A single tryptophan occurs in the target, a DUF1871 domain-containing protein from Bacteroidota. It lies in a largely helical site, where hydrophobic side chains are bordered by charged and polar ones. The binder is an antibody Fv, numbered sequentially along each of its chains, VH and VL. All structures here are predicted, and each verdict on binding is computed from the modelled interface rather than measured.

Target: MNSIIEKINCILALWNPIGVPQEIAMDEYKDYGSELFKYIDNPDLLMNCLEDILINKLELEYDLTNEIHLQDLKDVRDNIIQVCKPK

Starting design: VH: EVQLVESGGGLVQPGGSLRLSCVASGFTFSRYNMNWVRQAPGKGLEWLSYIDHSSSSIYYADSVKGRFTISRDNAKNSMYLQMNSLRAEDTAVYYCVRDESPDDDDDDDDYDESWGQGTLVTVSS VL: DIVMTQSPLSLPVTPGEPASISCRSSQSEGKKQIFIVDWYLQKPGQSPQLLIYLVSKRASGVPDRFSGSGSGTDFTLKISRVEAEDVGVYYCMQIHSGYTFGQGTRLEIK

Backbone model:
Amino acid sequence: MNSIIEKINCILALWNPIGVPQEIAMDEYKDYGSELFKYIDNPDLLMNCLEDILINKLELEYDLTNEIHLQDLKDVRDNIIQVCKPK
Amino acid sequence: EVQLVESGGGLVQPGGSLRLSCVASGFTFSRYNMNWVRQAPGKGLEWLSYIDHSSSSIYYADSVKGRFTISRDNAKNSMYLQMNSLRAEDTAVYYCVRDESPDDDDDDDDYDESWGQGTLVTVSS
Amino acid sequence: DIVMTQSPLSLPVTPGEPASISCRSSQSEGKKQIFIVDWYLQKPGQSPQLLIYLVSKRASGVPDRFSGSGSGTDFTLKISRVEAEDVGVYYCMQIHSGYTFGQGTRLEIK
């Protein structure tokens, strides 16, 4: 078990874009951390991975031209990067 | 049985140096990330430093950065903390803490963290 | 710099009754941070032990009377029915940006 991948999964669960009950959120988002970790050193690729997760895997309505959606996703990306590089 | 045994604590004057050791047994030391945490007498806990299994990622708290150096010798199942330029506020019990192994490919929901019994460092004139 | 503030600092409890400990993180201005919190117990004369990790997951061997919850800057540890063996100092720790412990909550039997 990689604690960094578990931290990434936890960030996704706390963000909870589907809005599932908190007691099941950790299980809902547990499969995406390892893929996101692959791109940790490339913020643009990490953004693409997050967009793919939202749109294609979680099937959420995400609008690339919506400034609120874009900023929300940038905030999540930055938190993922921070947990992997704590200094 | 997982065991972590700290040693090297003692009395030292301000400005002095000490080297702490942590000897591990009961698990494959080279697969695990390790930490140092301290606790001043009657006070709370303070994380100090982290070293991953291969010594490729090392981090320090701002309070000790530049003065303390973490290292490990996987062949000896040991971790070290070199403490230089010691100050009165460094007086504490120092704990060796085992964290998760990044080379372990087990998908395990259990989280197991082990702490030593601590070694006392007293910095006093 | 992240500060973790616990409340209360002293918590006397009658055995069999519930207990609740609060942990609040400081927030950086202009950044939306997603904090992750772990909880530790230090029993008298012992080294600290992990109770709750990643906000809400119980560590191995921790009874189910312990639970963690929270998000944003506010996190809570609950003990549904306090036992005599639960006496000690409880610490929260943020694990998102380095590691920072709260100042501790001393739980005592009334």

At the outset, VL Ile34 rests against that tryptophan, Trp15, and against target Ile11, Leu14 and Asn79. VL Ile36 and Leu54 lie along the same helix near target Lys7 and Cys10, while VH reaches both ends of the target chain. Each trial is compared with the parent sequence, the best design so far.

## Trial 1: VH 108 and VL 97

VH Asp108→Val + VL Ser97→Leu is predicted to be neutral. Leu97, in CDR-L3, settles against target Gln82, which serine only grazed. Val108, in CDR-H3, gives up a faint contact with target Met1, and VL Tyr99 loses its hydrogen bond to target Lys7. These changes may offset one another, and neither swap is kept.

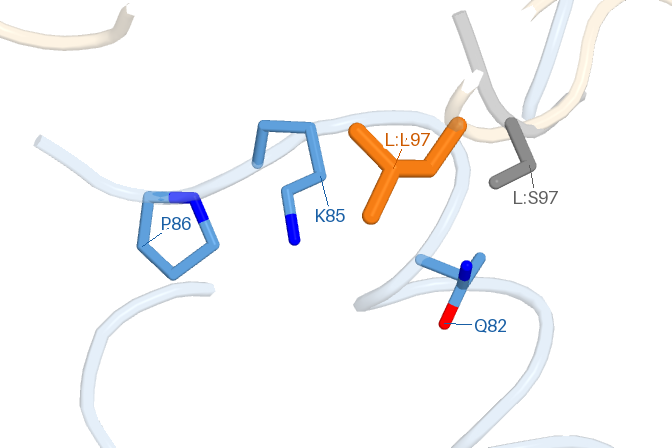
VL Ser97→Leu near Gln82, Lys85 and Pro86, with the old side chain gray, the new one orange and target residues blue. Here and below, any dashes link polar atoms that lie close in one sampled model; the discussion ignores those that don't recur across predictions.

## Trial 2: VH 105

VH Asp105→Phe leaves predicted binding about the same. The CDR-H3 ring lies against target Met1, which aspartate scarcely reached, while the bond from VL Tyr99 to target Lys7 again disappears. Phenylalanine suits methionine chemically, but a chain terminus may be too mobile to reward it. The parent sequence stays.

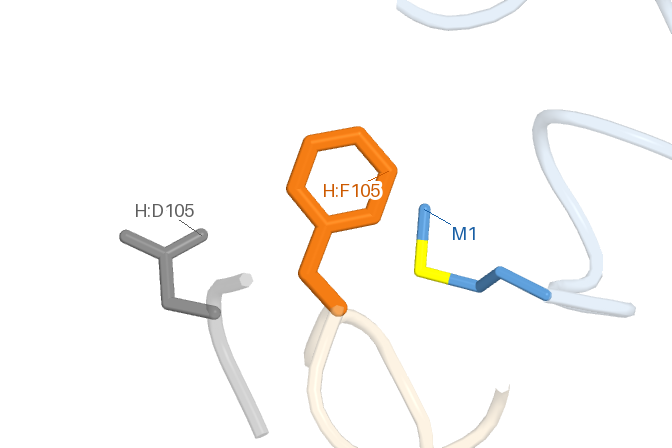
VH Asp105→Phe beside target Met1, with the old binder laid onto the new pose.

## Trial 3: VH 59

For VH Tyr59→Phe, the prediction is no real change. Without its hydroxyl, this CDR-H2 ring keeps target Pro86 but lets go of Lys87. Meanwhile VH Asn35, Asp99 and Glu113 pick up contacts with target Met1, to no net benefit. Tyrosine is retained.

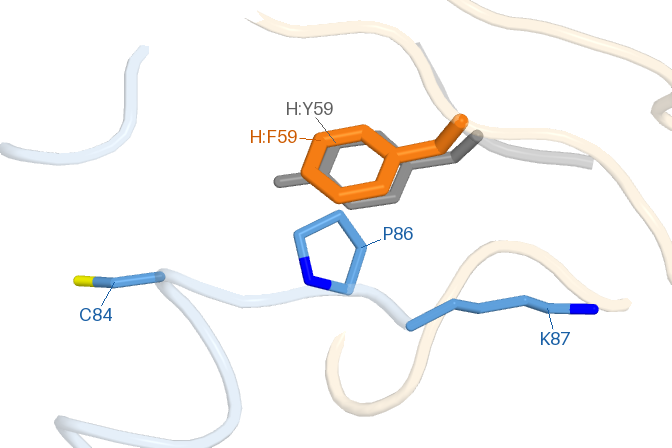
VH Tyr59→Phe with target Cys84, Pro86 and Lys87.

## Trial 4: VL 33 and 95

VL Gln33→Ile + VL Ile95→Leu gives a predicted gain. Position 33, in CDR-L1, only brushes target Asn79 before and after. In CDR-L3, Ile95 lay against target Lys7, whereas Leu95 just reaches Val83, and the bond from VL Tyr99 to Lys7 is lost. The contacts do not explain the gain, and neither swap can be credited alone. Both enter the parent sequence.

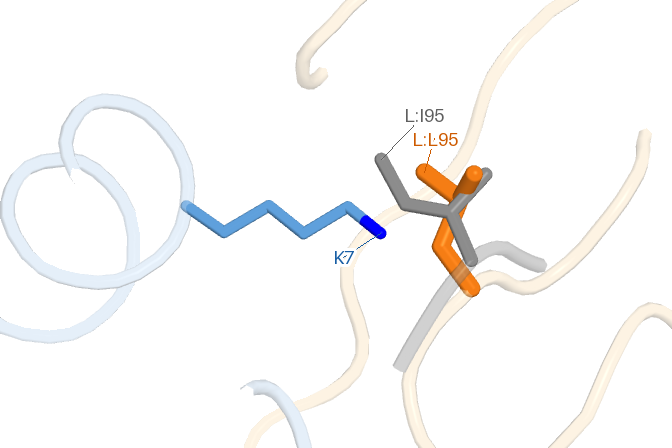
VL Ile95→Leu near target Lys7.

## Trial 5: VH 50 and 103, VL 54

The design with VH Tyr50→Glu + VH Asp103→Ala + VL Leu54→Arg is predicted to bind worse. Arg54, in CDR-L2, keeps leucine's contacts with target Glu6 and Cys10 and adds a salt bridge to Glu6. VL Tyr99 regains its bond to target Lys7. Position 50 has no stable contact in either form, and Ala103 merely skims target Asn2. Nothing here accounts for the loss, but a new salt bridge evidently does not guarantee a predicted gain. All are dropped.

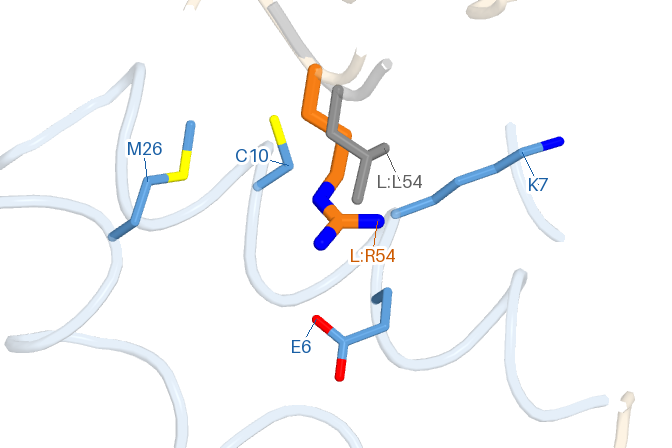
VL Leu54→Arg among target Glu6, Lys7, Cys10 and Met26.

## Trial 6: VH 102, VL 32 and 96

VH Pro102→Ser + VL Lys32→Leu + VL His96→Leu brings a large predicted loss, and the binder shifts on the target. Lys32 lay against target Asp75 and hydrogen-bonded through its backbone to Asn79; Leu32 instead leans on Asn79 and Gln82. Leu96 trades histidine's hydrogen bond to Asn79, and its packing there and on Gln82, for target Val83. Ser102 loses a faint contact with target Asn2.

VL Ile33 now bonds to Asn79 through its backbone, while VL Ile34 stops packing there and meets Trp15. Leucines plausibly suit this polar patch poorly, although the blame cannot be apportioned. The parent sequence stands.

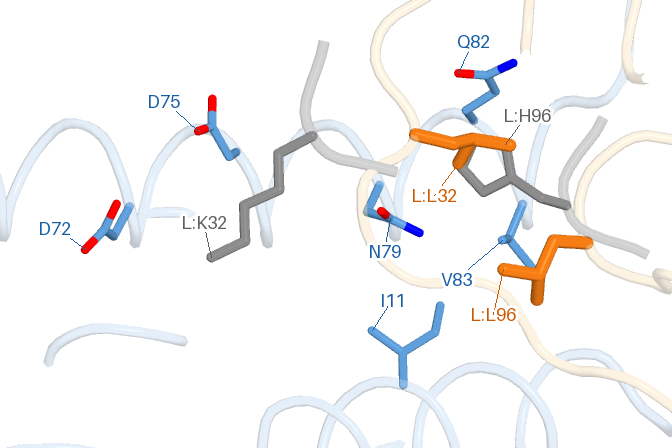
VL His96→Leu + VL Lys32→Leu with target Asp75, Asn79, Gln82 and Val83.

## Trial 7: VL 35 and 36

Predicted binding holds steady with VL Phe35→Ile + VL Ile36→Val. Either residue at 35 hardly reaches target Leu14. The smaller Val36 keeps target Cys10 and exchanges Lys7 and Ile11 for Leu14, while VL Ile34 gains contact with Trp15. The hydrophobic patch seems able to accommodate this rearrangement. Neither swap is adopted.

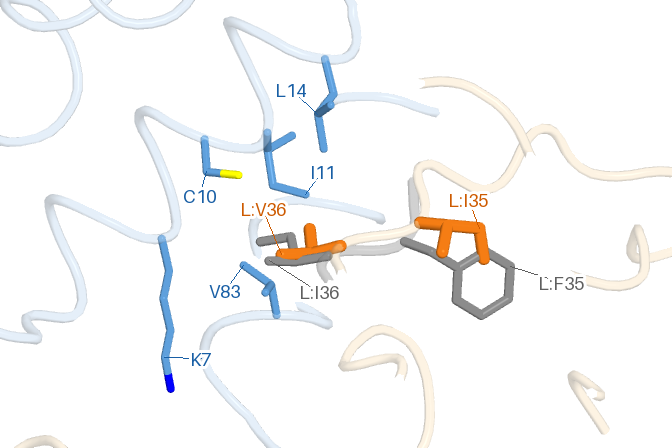
VL Ile36→Val + VL Phe35→Ile beside target Lys7, Cys10, Ile11 and Leu14.

## Trial 8: VH 50

VH Tyr50→Trp is predicted to be neutral. The larger ring reaches target Pro86, where tyrosine had no lasting contact. Aromatic rings often pair well with proline, but this contact at the target's tail appears to add little, and tyrosine stays.

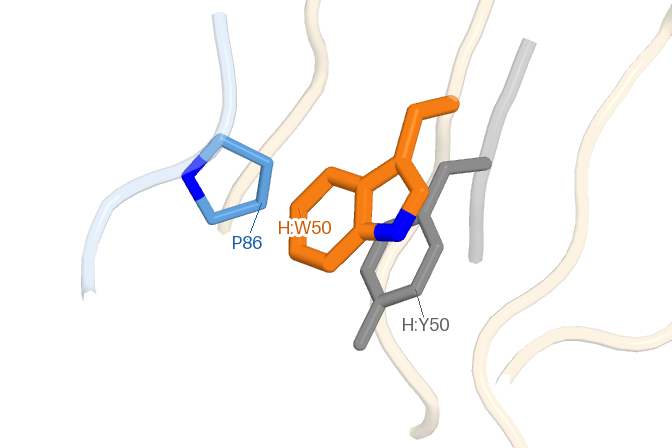
VH Tyr50→Trp next to target Pro86.

## Trial 9: VH 100

VH Glu100→Asp is predicted to improve binding. In the parent sequence, this CDR-H3 glutamate has no stable partner. Aspartate sits against target Ser3, hydrogen-bonds to it and forms a salt bridge with Lys7. Since the charge is unchanged, the likely advantage is placement: a side chain shorter by one methylene holds its carboxylate where the helix can use it. Asp100 is carried forward.

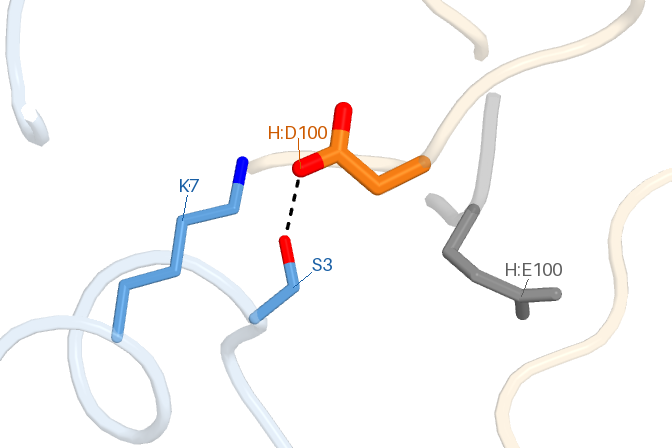
VH Glu100→Asp with target Ser3 and Lys7, the old binder laid onto the new pose.

## Trial 10: VH 105

VH Asp105→Ser makes no appreciable difference to predicted binding. Serine loses aspartate's marginal contact with target Met1. With phenylalanine also tolerated earlier, neither size nor charge seems to matter much here. The swap is set aside.

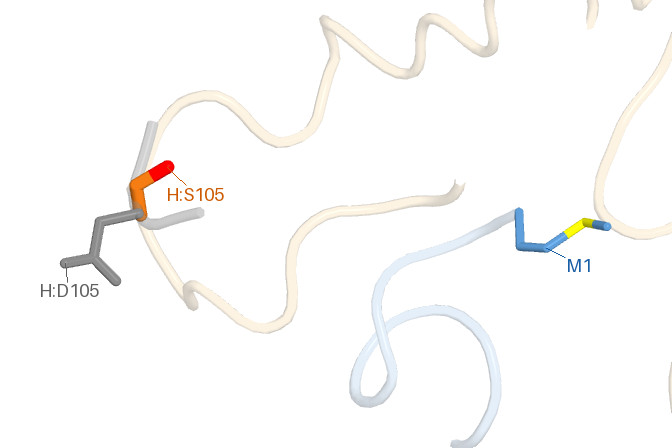
VH Asp105→Ser near target Met1.

## Trial 11: VH 57

With VH Ser57→Asp, the design is predicted to bind about as well as before. This CDR-H2 position loses its contact with target Pro86, while VH Asp104 gains one with Ile5. The Pro86 contact looks dispensable or easily offset, and the parent sequence is unchanged.

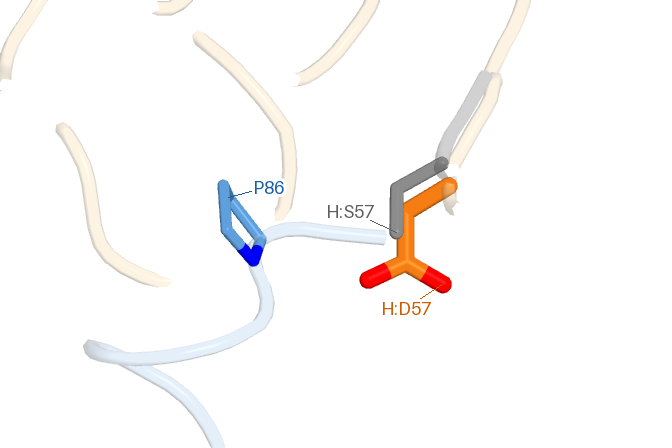
VH Ser57→Asp near target Pro86.

## Trial 12: VL 36

VL Ile36→Leu is predicted to be deleterious. Both isomers contact target Lys7, Cys10 and Ile11, so the list of partners offers no explanation. Shape may: isoleucine and the valine tolerated in trial 7 branch at the beta carbon, whereas leucine branches farther out and may fit the helix less snugly. Isoleucine remains.

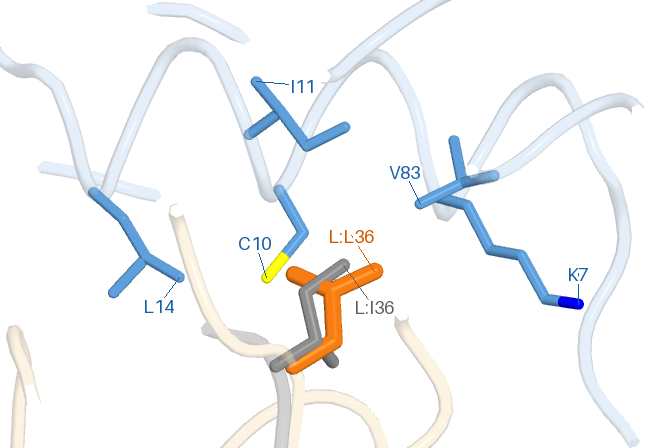
VL Ile36→Leu against target Lys7, Cys10 and Ile11.

## Trial 13: VH 50, VL 54 and 99

The predicted effect of VH Tyr50→Lys + VL Leu54→Asn + VL Tyr99→Phe is negligible. In the current parent sequence, Tyr50 meets target Pro86 and Lys87, and Tyr99 meets Lys87; neither replacement holds a contact. Asn54 keeps target Cys10 but releases Glu6 and Lys7. The lost contacts therefore appear to contribute little. None of the swaps is kept.

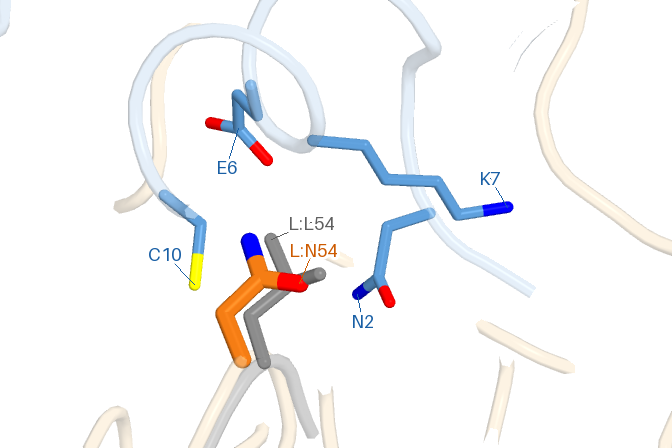
VL Leu54→Asn with target Asn2, Glu6, Lys7 and Cys10.

## Trial 14: VH 100 and 106, VL 54

VH Asp100→Gly + VH Asp106→Pro + VL Leu54→Val is predicted to impair binding, and the pose moves. Gly100 forfeits the bonds to target Ser3 and Lys7, making a backbone hydrogen bond with Met1 instead. Position 106 moves from the edge of Met1 onto Ile5, and Val54 exchanges Lys7 for Met26. VH Pro102 loses a backbone bond to target Asn2, while VL Tyr99 bonds to Lys7 again. Given trial 9, the missing carboxylate at 100 is a likely cause, though it is not isolated. All are discarded.

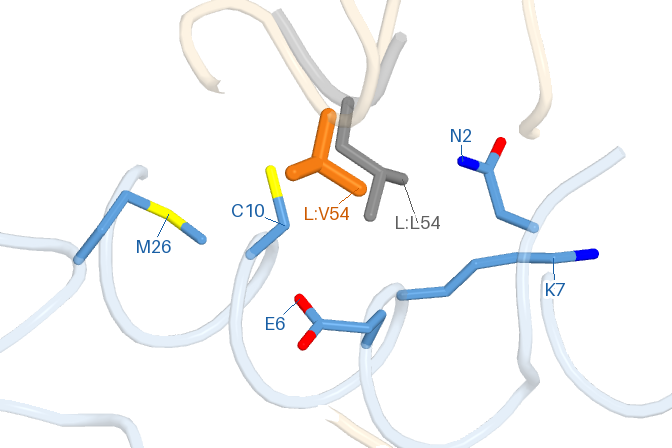
VL Leu54→Val among target Glu6, Lys7, Cys10 and Met26.

## Trial 15: VH 50, VL 35 and 96

VH Tyr50→Phe + VL Phe35→Trp + VL His96→Tyr yields neither a predicted gain nor a loss. Tyr96 leaves target Asn79 but stays on Gln82, adding a backbone hydrogen bond. Trp35 remains at the fringe of target Leu14, and Phe50 largely withdraws from the target's tail. A salt bridge from VL Lys31 to target Asp78 and the bond from VH Pro102 to Asn2 vanish, perhaps cancelling any benefit. The parent sequence is retained.

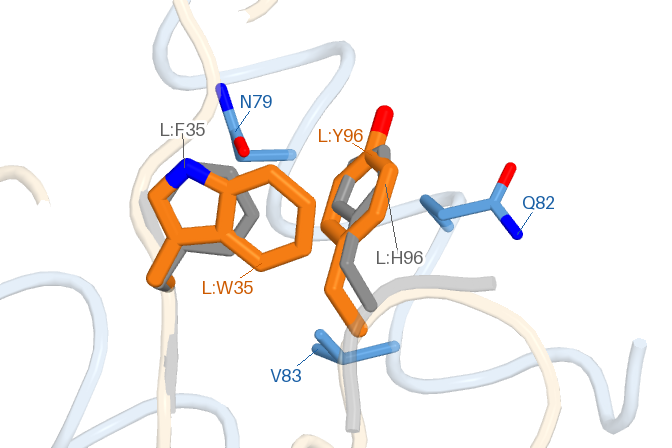
VL His96→Tyr + VL Phe35→Trp with target Asn79, Gln82 and Val83.

## Trial 16: VL 96, 97 and 99

VL His96→Tyr + VL Ser97→Gly + VL Tyr99→Lys is predicted to be beneficial. Tyr96 covers target Asn79 and Gln82, as histidine did. Gly97 replaces serine's packing on Gln82 with a hydrogen bond between the two backbones, and Lys99 gives up target Lys87. VH Asp100 gains contact with target Ile4 and VL Ile34 with Trp15, while VL Lys32 loses its backbone bond to Asn79. Glycine's flexibility may let CDR-L3 approach the helix more closely, but the credit belongs to the set, which is carried forward.

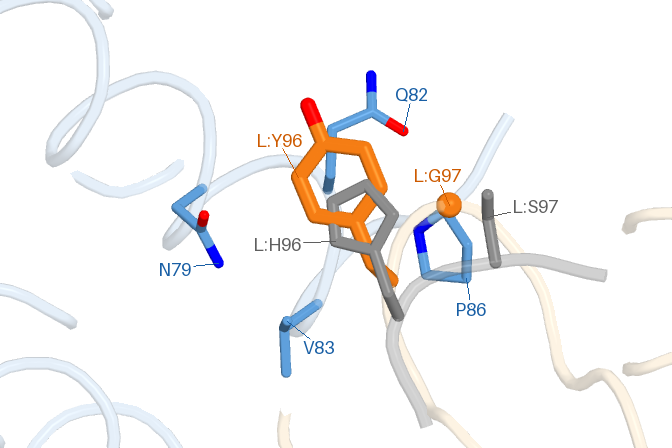
VL His96→Tyr + VL Ser97→Gly with target Asn79, Gln82, Val83 and Pro86.

## What the predictions favor

The design from trial 16 is the best overall. It has a confidently modelled interface and is predicted to bind far better than the start. It carries VH Glu100→Asp and VL Gln33→Ile + Ile95→Leu + His96→Tyr + Ser97→Gly + Tyr99→Lys.

Final design: VH: EVQLVESGGGLVQPGGSLRLSCVASGFTFSRYNMNWVRQAPGKGLEWLSYIDHSSSSIYYADSVKGRFTISRDNAKNSMYLQMNSLRAEDTAVYYCVRDDSPDDDDDDDDYDESWGQGTLVTVSS VL: DIVMTQSPLSLPVTPGEPASISCRSSQSEGKKIIFIVDWYLQKPGQSPQLLIYLVSKRASGVPDRFSGSGSGTDFTLKISRVEAEDVGVYYCMQLYGGKTFGQGTRLEIK

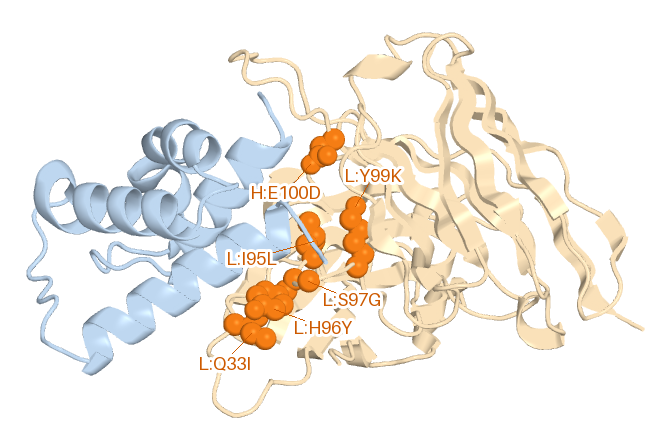
The final complex, with the target pale blue, the binder pale orange and side chains that differ from the start as orange spheres.

The predictions favor aliphatic cover for the target's first helix: VL Ile34 on Ile11, Leu14 and Trp15, and a beta-branched residue at VL 36 over Cys10. Target Lys7 is best met by a short carboxylate, VH Asp100, with VL Leu54 and Leu95 lying alongside.

Around this core, the final model pairs VL Lys57 with target Glu6, and VL Lys31 with Asp75 and Asp78, though neither lysine is tested by a swap. Target Asn79 and Gln82 appear to suit a polar ring at VL 96 and backbone hydrogen bonds from VL Ile34 and Gly97.

The predictions argue against leucine at VL 36 and, less directly, against removing the acid at VH 100 or placing leucines at both VL 32 and 96. VH Tyr59 still rests on target Pro86 and Lys87, but extra bulk directed at either end of the target chain brings no predicted gain.